# Side-chain swaps in an antibody Fv against bacterial PhnA

This site on the bacterial protein PhnA posed a mixed chemical problem: an acidic loop, a loop rich in lysine and proline, and a largely hydrophobic strand all had to be met by one binding surface. The swaps below were applied to an antibody Fv facing that site. All structures and effects were predicted by models, and none was tested in an experiment.

Target sequence: MVVKDSNGNQLNDGDSVSVIKDLSPKGAPTIKRGTKVKIRLTDNEEEVEGKVNGSMMVLRVEFLKKL

Starting design: VH: QVQLQESGPGLVKPSETLSLTCTVSGGSISARYVYWGWIRQPPGKGLEWIGSIYHKGKTSYNPSLKSRVTISVDTSKNQFSLKMNSMTAADTAVYYCAREGDDDEDYSSAFRLFYFDYWGQGTLVTVSS VL: QSALTQPPSVSGAPGQRVAISCTGSSANIGIGSYVHWYQQLPRTAPKLLIYGLNNRPSGVPDRFSGSQSGTSASLVITGLQPEDEADYFCQSRDFRERAIVFGTGTKVTVL

In silico complex, binder last:
């Protein structure tokens, strides 16, 4: 399984990513563009997980850019 | 509006396998970033998550049940299913299927928050000889 | 098996405020996912009541509110009504086990 960021770059455990636009998820505070997240992979190639705003959250890779 | 309906036998003999199906209507099981879960509740007791599945087949399971649980999806029938082996009286419960997440396009957003917004009515499964 | 701890029961008179605690660990409330709440009326399926920090699905009155701090969360019901008599469950995700965890449940009785 290969997980790719919004630009097609491969993501791996421990990588750092940034959020590519302001995101306003239901039930959670807005995450500003440029927010940095250290990630780990899940078993779904469309997602990664990392700590955002003090909580571990699962993020959709289409909104992420590898740093 | 999404609706979920559990189906399967209400009675299972000890040591046998439970097989349940959840039929999804009013929406697609293939909705992007929505997960499909099984939760159970013994009579008079609390809720226990069994596991969840993504429409592409990726699963997660309650670690305490993982060794005897299989969840599968059939996108052509808009259904997902639960198999639980080696049933005992302790497994007597109401079994619910539920949708995790929200398929609202621009507002379902970047995050998986792990809440269940639609539930089936539940089906009682009794394990008895 | 981990569960979030809730008091078994709370009660209040109509119009009063009640609060339901939900206590977990750093893995499931502290830096785990946000805490969600469900209302379960007798012999019915659970119904999503609060999700995320403090969002109410359509149709849930604003007298229901949620909060969380540290390894605990709280559901507050103000202006308690007879129809609020139900079981209430908190729920989060444990990031270490990658598992969804429900609370032990609280029966709310309206006096």

Numbering is sequential along each chain. Binder residues are marked VH or VL, and unmarked residues belong to PhnA. Each round began from the current lead, which was replaced only by a variant that scored above it.

## Round 1: VH F to V at position 111

VH F111, in CDR-H3, lay against a hydrophobic patch formed by the target's P25, I31, M57 and L59. With valine there, predicted affinity increased, and the swap was kept. Valine reached all but I31, and VH Y107 gained contact with K21. The smaller nonpolar side chain may have let the loop settle more comfortably.

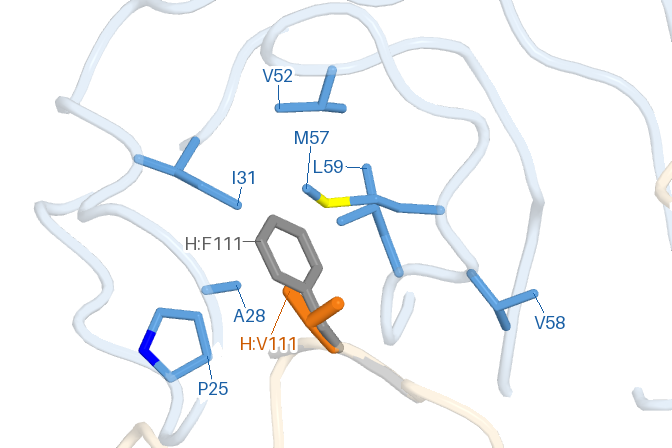
VH F (gray) to V (orange) at position 111, with target residues including P25, I31, M57 and L59 in blue. Only one of the repeated predictions is pictured each time, with dashes for its possible hydrogen bonds; the text goes by what most predictions agree on, which may be fewer bonds.

## Round 2: VL G to R at position 30, Y to H at 34 and N to S at 55

In CDR-L1, VL G30 grazed G54 and VL Y34 covered A28, P29 and M57. In CDR-L2, VL N55 touched G27. The combination was predicted to be neutral and was dropped. Arginine found no new partner, while histidine and serine kept only faint contacts. Why the looser packing cost nothing overall was unclear.

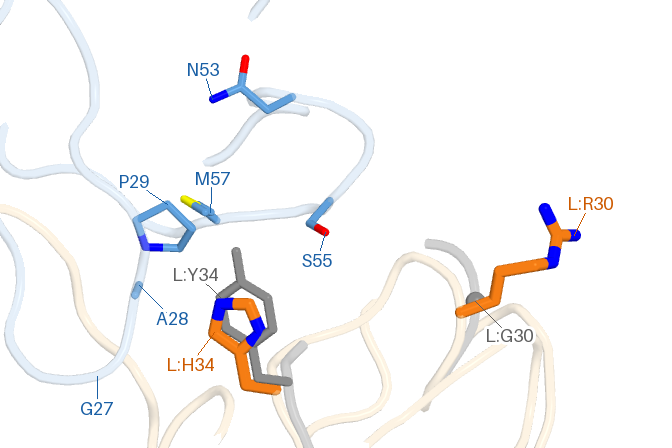
VL Y to H at position 34 and G to R at 30, with target A28, P29 and M57.

## Round 3: VH K to L at position 58 and A to S at 110; VL G to Y at 30

VH K58, in CDR-H2, rested on D43, and VL G30 brushed G54. VH A110 sat against L23 and F63, its backbone hydrogen-bonded to that of R60. The variant scored below the current lead.

Leucine added N44, serine preserved alanine's contacts and tyrosine reached M56, but VL I31 lost its backbone hydrogen bond to M56. That loss, or a hydroxyl placed among nonpolar neighbors, may have outweighed the added packing.

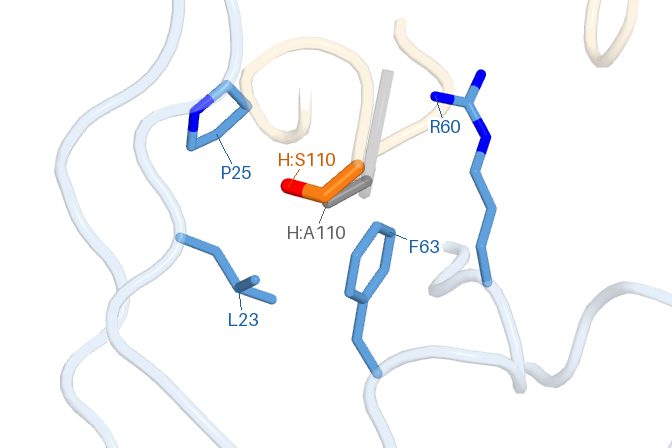
VH A to S at position 110, with target L23, P25, R60 and F63.

## Round 4: VH S to T at position 109; VL F to V at 95 and R to Y at 98

VH S109 made a backbone hydrogen bond to R60. In CDR-L3, VL F95 made one to R40 and touched M56. VL R98 lay against the like-charged R40, bonded to the L41 backbone and formed a salt bridge with E49. The predicted effect was negative.

Threonine and valine kept the old contacts, threonine adding a hydrogen bond to R60. Tyrosine bonded to R40 but gave up L41 and E49, a plausible source of the decline.

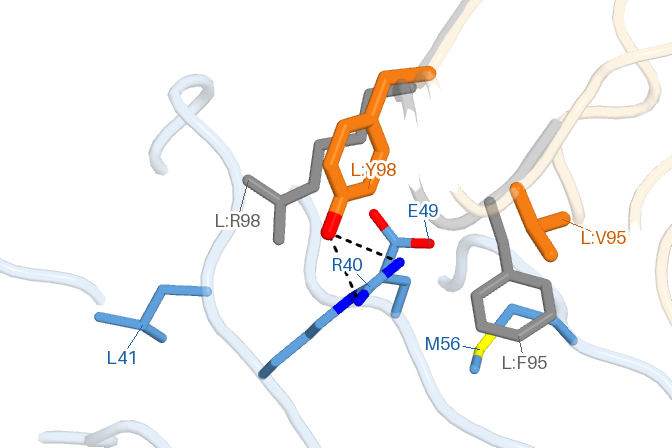
VL R to Y at position 98 and F to V at 95, with target R40, L41, E49 and M56.

## Round 5: VH S to A at position 108

VH S108, in CDR-H3, touched P25 and K26. Predicted affinity was about the same with alanine, so the current lead stood. Only the P25 contact remained, suggesting that the serine hydroxyl contributed little.

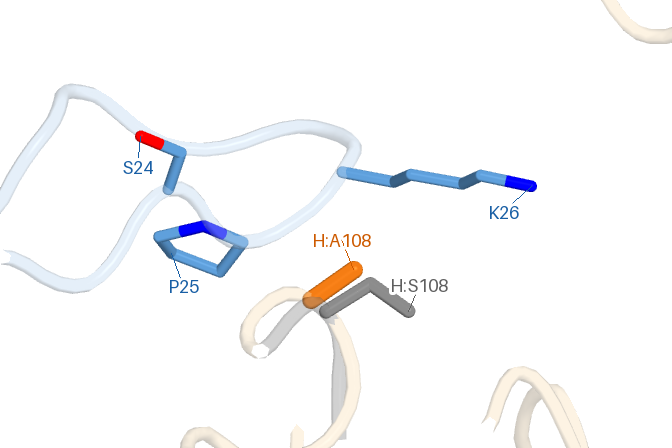
VH S to A at position 108, with target S24, P25 and K26.

## Round 6: VH Y to N at position 33 and Y to H at 35; VL L to S at 53 and F to E at 95

In CDR-H1, VH Y33 lay against and hydrogen-bonded to R60 and E62, while VH Y35 bonded to N44 and E47. VL L53 met P29 and the G27 backbone, and VL F95 met R40 and M56. Predicted affinity decreased sharply.

Asparagine, histidine and serine held no stable contacts. Glutamate kept phenylalanine's partners but brought a negative charge near E49, and VL I31 lost its M56 bond. Both this repulsion and the removal of the long, hydrogen-bonding tyrosines probably contributed.

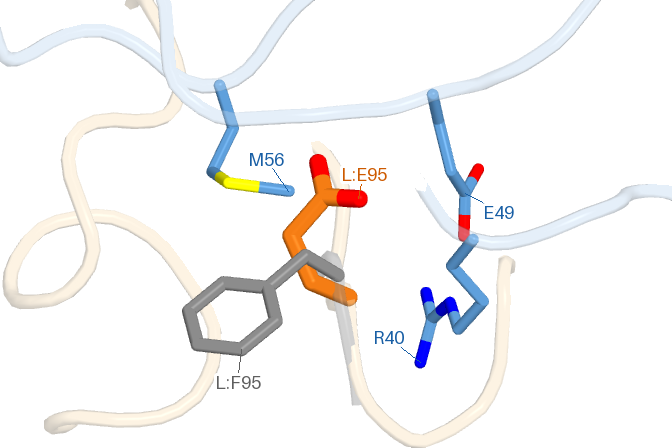
VL F to E at position 95, with target R40, E49 and M56.

## Round 7: VH F to V at position 114; VL G to L at 52 and L to Y at 53

VH F114, in CDR-H3, rested on V58. In CDR-L2, VL G52 skimmed G27, and VL L53 engaged G27 and P29. This variant scored far below the current lead.

The new leucine pressed against G27, but valine and tyrosine lost touch with the target. VH Y33 also lost its E62 bond, and VH Y107 its packing. Uncovering V58 while enlarging CDR-L2 may have shifted the wider interface.

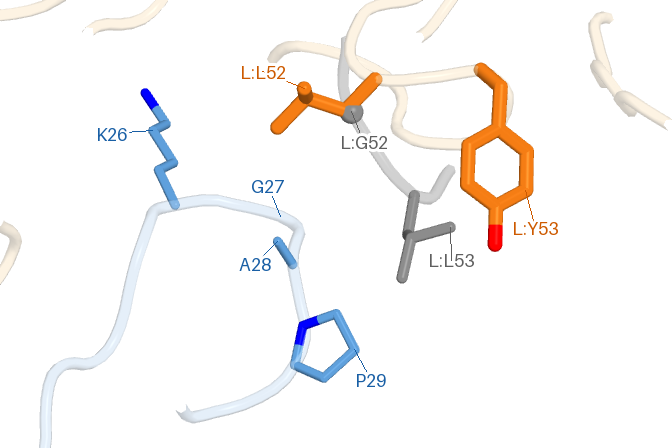
VL G to L at position 52 and L to Y at 53, with target K26 through P29.

## Round 8: VH K to I at position 58; VL I to V at 31 and N to T at 55

VH K58 touched D43, and VL N55 touched G27. VL I31, in CDR-L1, met K51 and paired with the M56 backbone. The swaps were predicted to be beneficial, and all three were carried forward.

Isoleucine spanned D43 and N44, valine kept the M56 bond without K51, and threonine only grazed G27. VH Y33 gained E46, while VH Y107 left K21. Closer packing along the acidic loop may have helped, though no swap was tested alone.

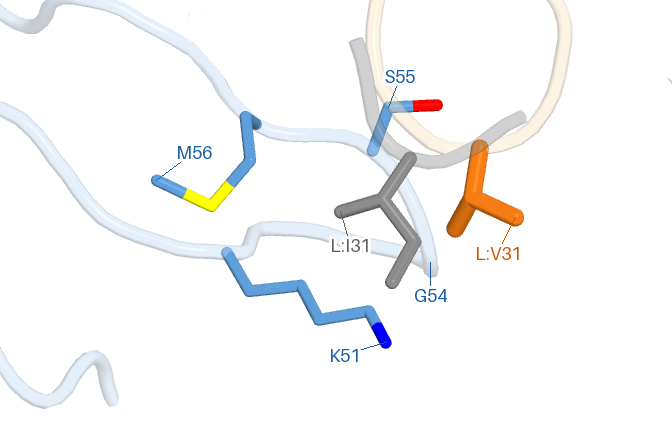
VL I to V at position 31, with target K51, G54, S55 and M56.

## Round 9: VH D to G at position 104 and S to N at 109; VL F to I at 95

In CDR-H3, VH D104 formed a salt bridge with K26 and VH S109 bonded to R60. VL F95 contacted R40 and M56. Predicted affinity hardly moved, and the swaps were set aside.

Glycine removed the salt bridge, while asparagine and isoleucine retained the old contacts. A new backbone bond from VH S108 to K26, and VH Y107 settling on K21 and L23, may have compensated.

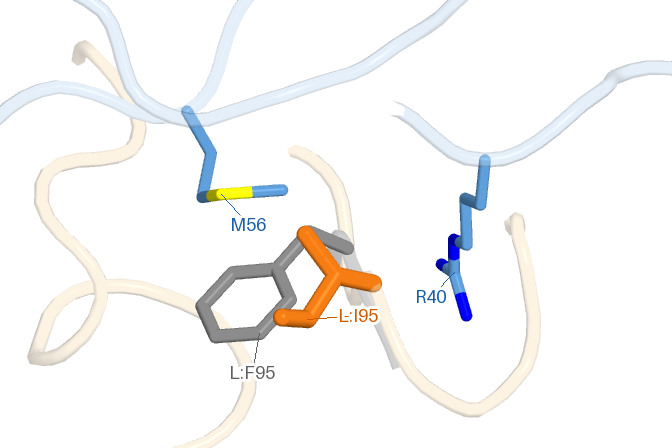
VL F to I at position 95, with target R40 and M56.

## Round 10: VL G to L at position 32, Y to T at 34 and R to E at 98

VL G32 just reached M56, and VL Y34 covered A28 and M57. VL R98 held L41 and E49 despite the nearby R40. The predicted effect was strongly negative.

Leucine leaned on M56 and glutamate paired with R40, but the L41 and E49 bonds vanished and threonine made no lasting contact. Matching the charge of R40 apparently could not make up for losing those bonds and the aromatic ring.

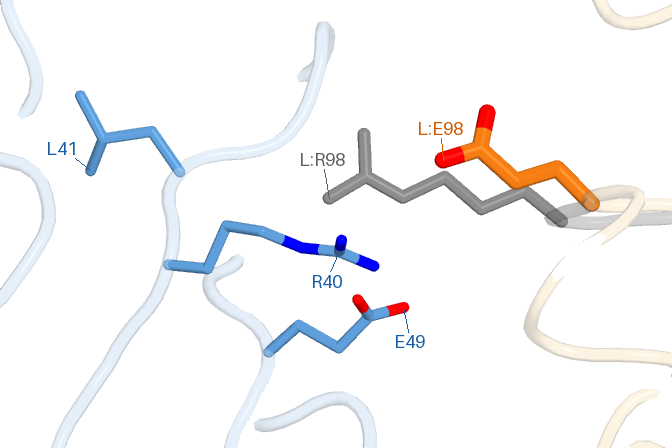
VL R to E at position 98, with target R40, L41 and E49.

## Round 11: VH Y to E at position 107 and S to R at 108; VL Y to F at 34

VH Y107 by now only brushed R60, E62 and F63, and VH S108 was similarly loose against L23 and F63. VL Y34 lay on A28 and M57. Predicted affinity was higher, making this variant the current lead.

Glutamate formed a salt bridge with K21 and touched L23 and F63. Arginine paired with K26 backbone to backbone, and phenylalanine added P29. VL V31 and VL F95 also gained contacts along M56 to V58. Both charge pairing and nonpolar packing could have contributed.

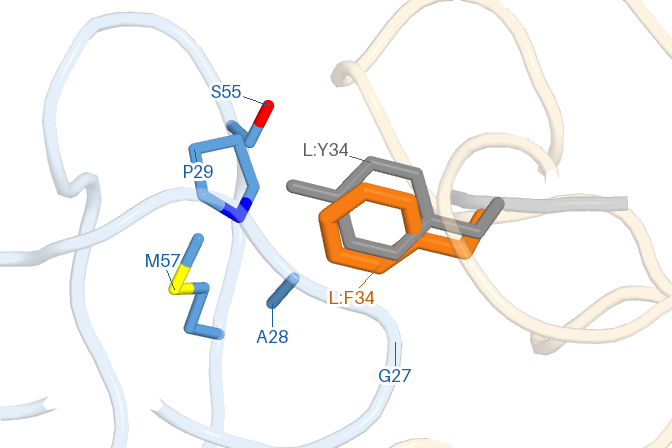
VL Y to F at position 34, with target A28, P29 and M57.

## Round 12: VL L to A at position 53

VL L53 touched P29 and shared a backbone hydrogen bond with G27. Shortening it was predicted to be neutral, and leucine stayed. Alanine made both contacts, so the extra carbons seemed dispensable.

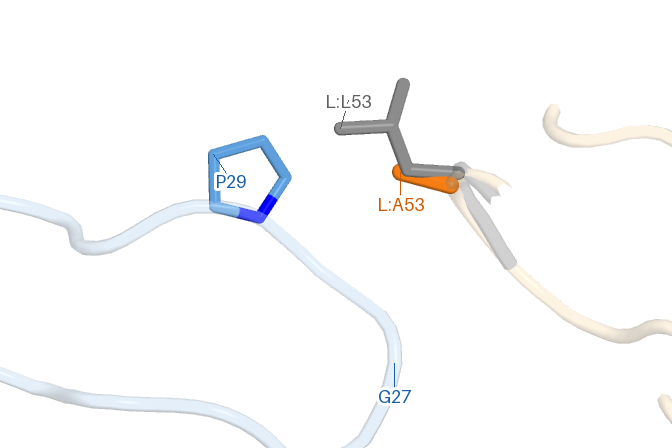
VL L to A at position 53, with target G27 and P29.

## Round 13: VH S to T at position 30

VH S30, in CDR-H1, had no stable partner on the target. The variant scored level with the current lead and was not kept. Threonine found no partner either, which likely explained the result.

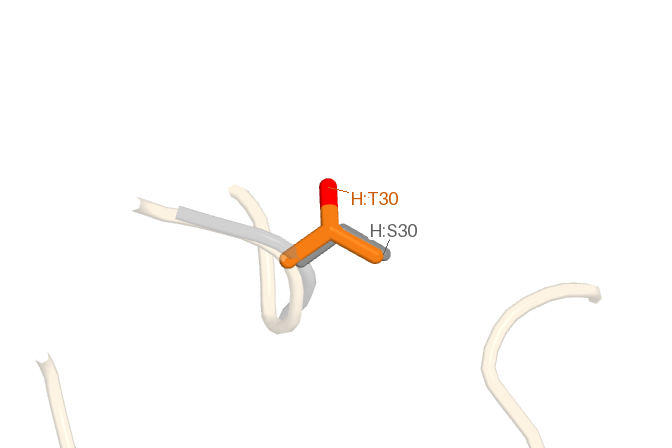
VH S to T at position 30, with no target residue near enough to draw.

## Round 14: VH S to T at position 109 and V to D at 111; VL F to M at 34 and G to Q at 52

VH S109 bonded to R60, and VH V111 sat against P25 and M57. VL F34 covered A28, P29 and M57, while VL G52 grazed G27. Predicted affinity decreased.

Glutamine bonded to the K26 backbone, but threonine lost the R60 bond, aspartate lost P25 and methionine shifted to G27 and A28. VH E107 lost its packing and VH R108 its K26 bond. A charge in the hydrophobic patch may have unsettled CDR-H3.

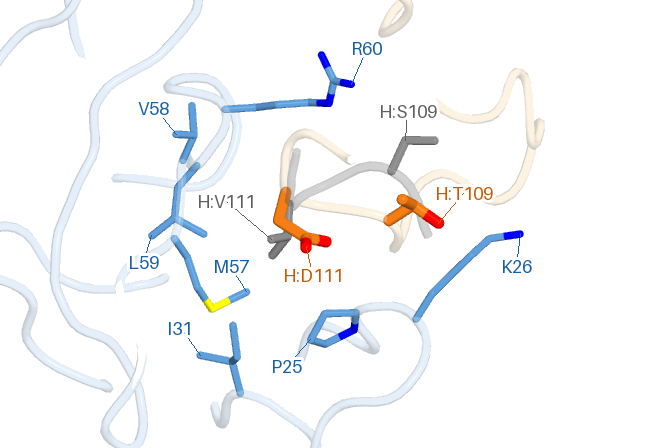
VH V to D at position 111 and S to T at 109, with target P25, K26, M57 and R60.

## Round 15: VH D to G at position 106

VH D106, in CDR-H3, made glancing contact with R60 and F63. The predicted effect was negligible, leaving the current lead in place. Glycine still brushed F63, and VH R108 gained packing against K26. The carboxylate appeared to matter little.

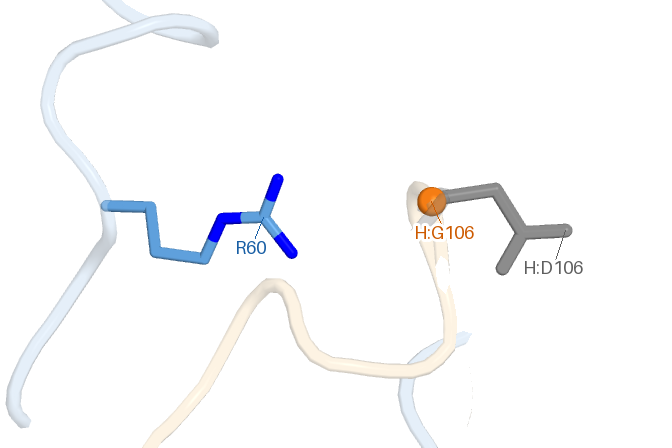
VH D to G at position 106, with target R60.

## Round 16: VH D to G at position 106 and Y to K at 115; VL L to A at 53 and R to Y at 93

In CDR-H3, VH D106 skimmed R60 and F63, and VH Y115 had no regular partner. VL L53 engaged G27 and P29, and VL R93, in CDR-L3, formed a salt bridge with E49. The predicted effect was positive, and all four swaps were adopted.

Glycine grazed F63, and the other new residues held no stable contacts. VH R108 gained packing against K26, but VH D102 lost its K26 salt bridge and VH E107 left L23. These contacts did not explain the gain. Since the glycine and alanine swaps had each been neutral alone, the other two, or the combination, were probably responsible.

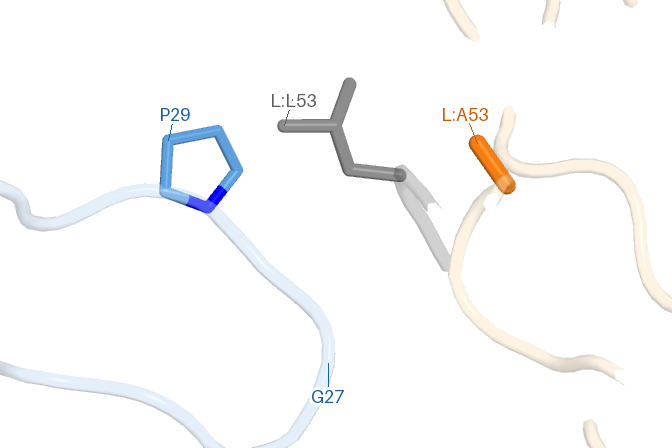
VL L to A at position 53, with target G27 and P29.

## Round 17: VH E to D at position 107

VH E107 touched F63 and formed a salt bridge with K21. Predicted affinity was essentially unchanged, so glutamate remained. The shorter aspartate lost K21 but met L23 and F63 and bonded to the S24 backbone, apparently an even trade.

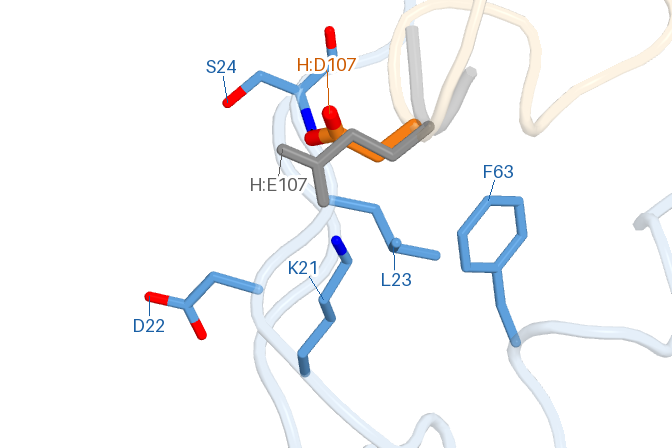
VH E to D at position 107, with target K21, L23, S24 and F63.

## Round 18: VH Y to D at position 35 and L to I at 113; VL G to N at 32 and Y to E at 51

VH Y35 bonded to N44 and E47, and VH L113 touched G27. VL G32 brushed S55 and M56, and the framework residue VL Y51 lay on K26 and G27. Predicted affinity was lower.

Glutamate formed a salt bridge with K26, but aspartate and isoleucine disengaged, and asparagine only grazed S55. CDR-H2 lost contacts with D43, N44 and E45, perhaps because the new aspartate repelled that acidic loop.

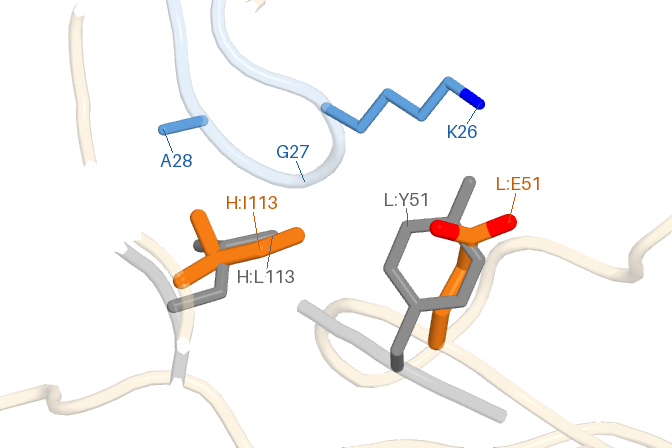
VL Y to E at position 51 and VH L to I at 113, with target K26, G27 and A28.

## The final design

The best design came from round 16 and also carried the swaps of rounds 1, 8 and 11. Its predicted affinity was far higher than the starting design's, and its interface was modelled with confidence.

Final sequence: VH: QVQLQESGPGLVKPSETLSLTCTVSGGSISARYVYWGWIRQPPGKGLEWIGSIYHKGITSYNPSLKSRVTISVDTSKNQFSLKMNSMTAADTAVYYCAREGDDDEGERSAVRLFKFDYWGQGTLVTVSS VL: QSALTQPPSVSGAPGQRVAISCTGSSANIGVGSFVHWYQQLPRTAPKLLIYGANTRPSGVPDRFSGSQSGTSASLVITGLQPEDEADYFCQSYDFRERAIVFGTGTKVTVL

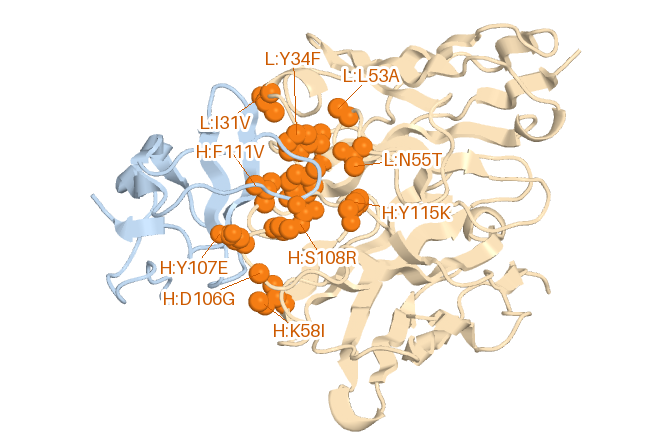
The final complex, with the target pale blue, the binder pale orange and side chains that differ from the start as orange spheres.

## What PhnA wants from a binder

The predictions favored backbone hydrogen bonds to the target's M56 to R60 strand, supplied by VL V31, VH A110 and VH R112, with nonpolar side chains around them. Valine was preferred to phenylalanine at VH 111, the only gain isolated to one swap. VH F114, VL F34 and VL F95 completed the hydrophobic cover.

At the polar edges, the favored design had hydrogen-bonding tyrosines at VH 33 and 35, isoleucine at VH 58, an acid of either length at VH 107, and arginine at VL 98 reaching L41 and E49. VH R32, VH Y54 and VH K56 also met target glutamates but were never varied.

The predictions argued against acids at VH 111, VH 35 or VL 95, larger residues at VL 52, a smaller one at VH 114, and replacing VL R98 or the tyrosines at VH 33 and 35. Each of these warnings came from combined swaps, so individual blame remained uncertain. A new salt bridge was not enough to raise predicted affinity when established packing and hydrogen bonds were lost alongside it.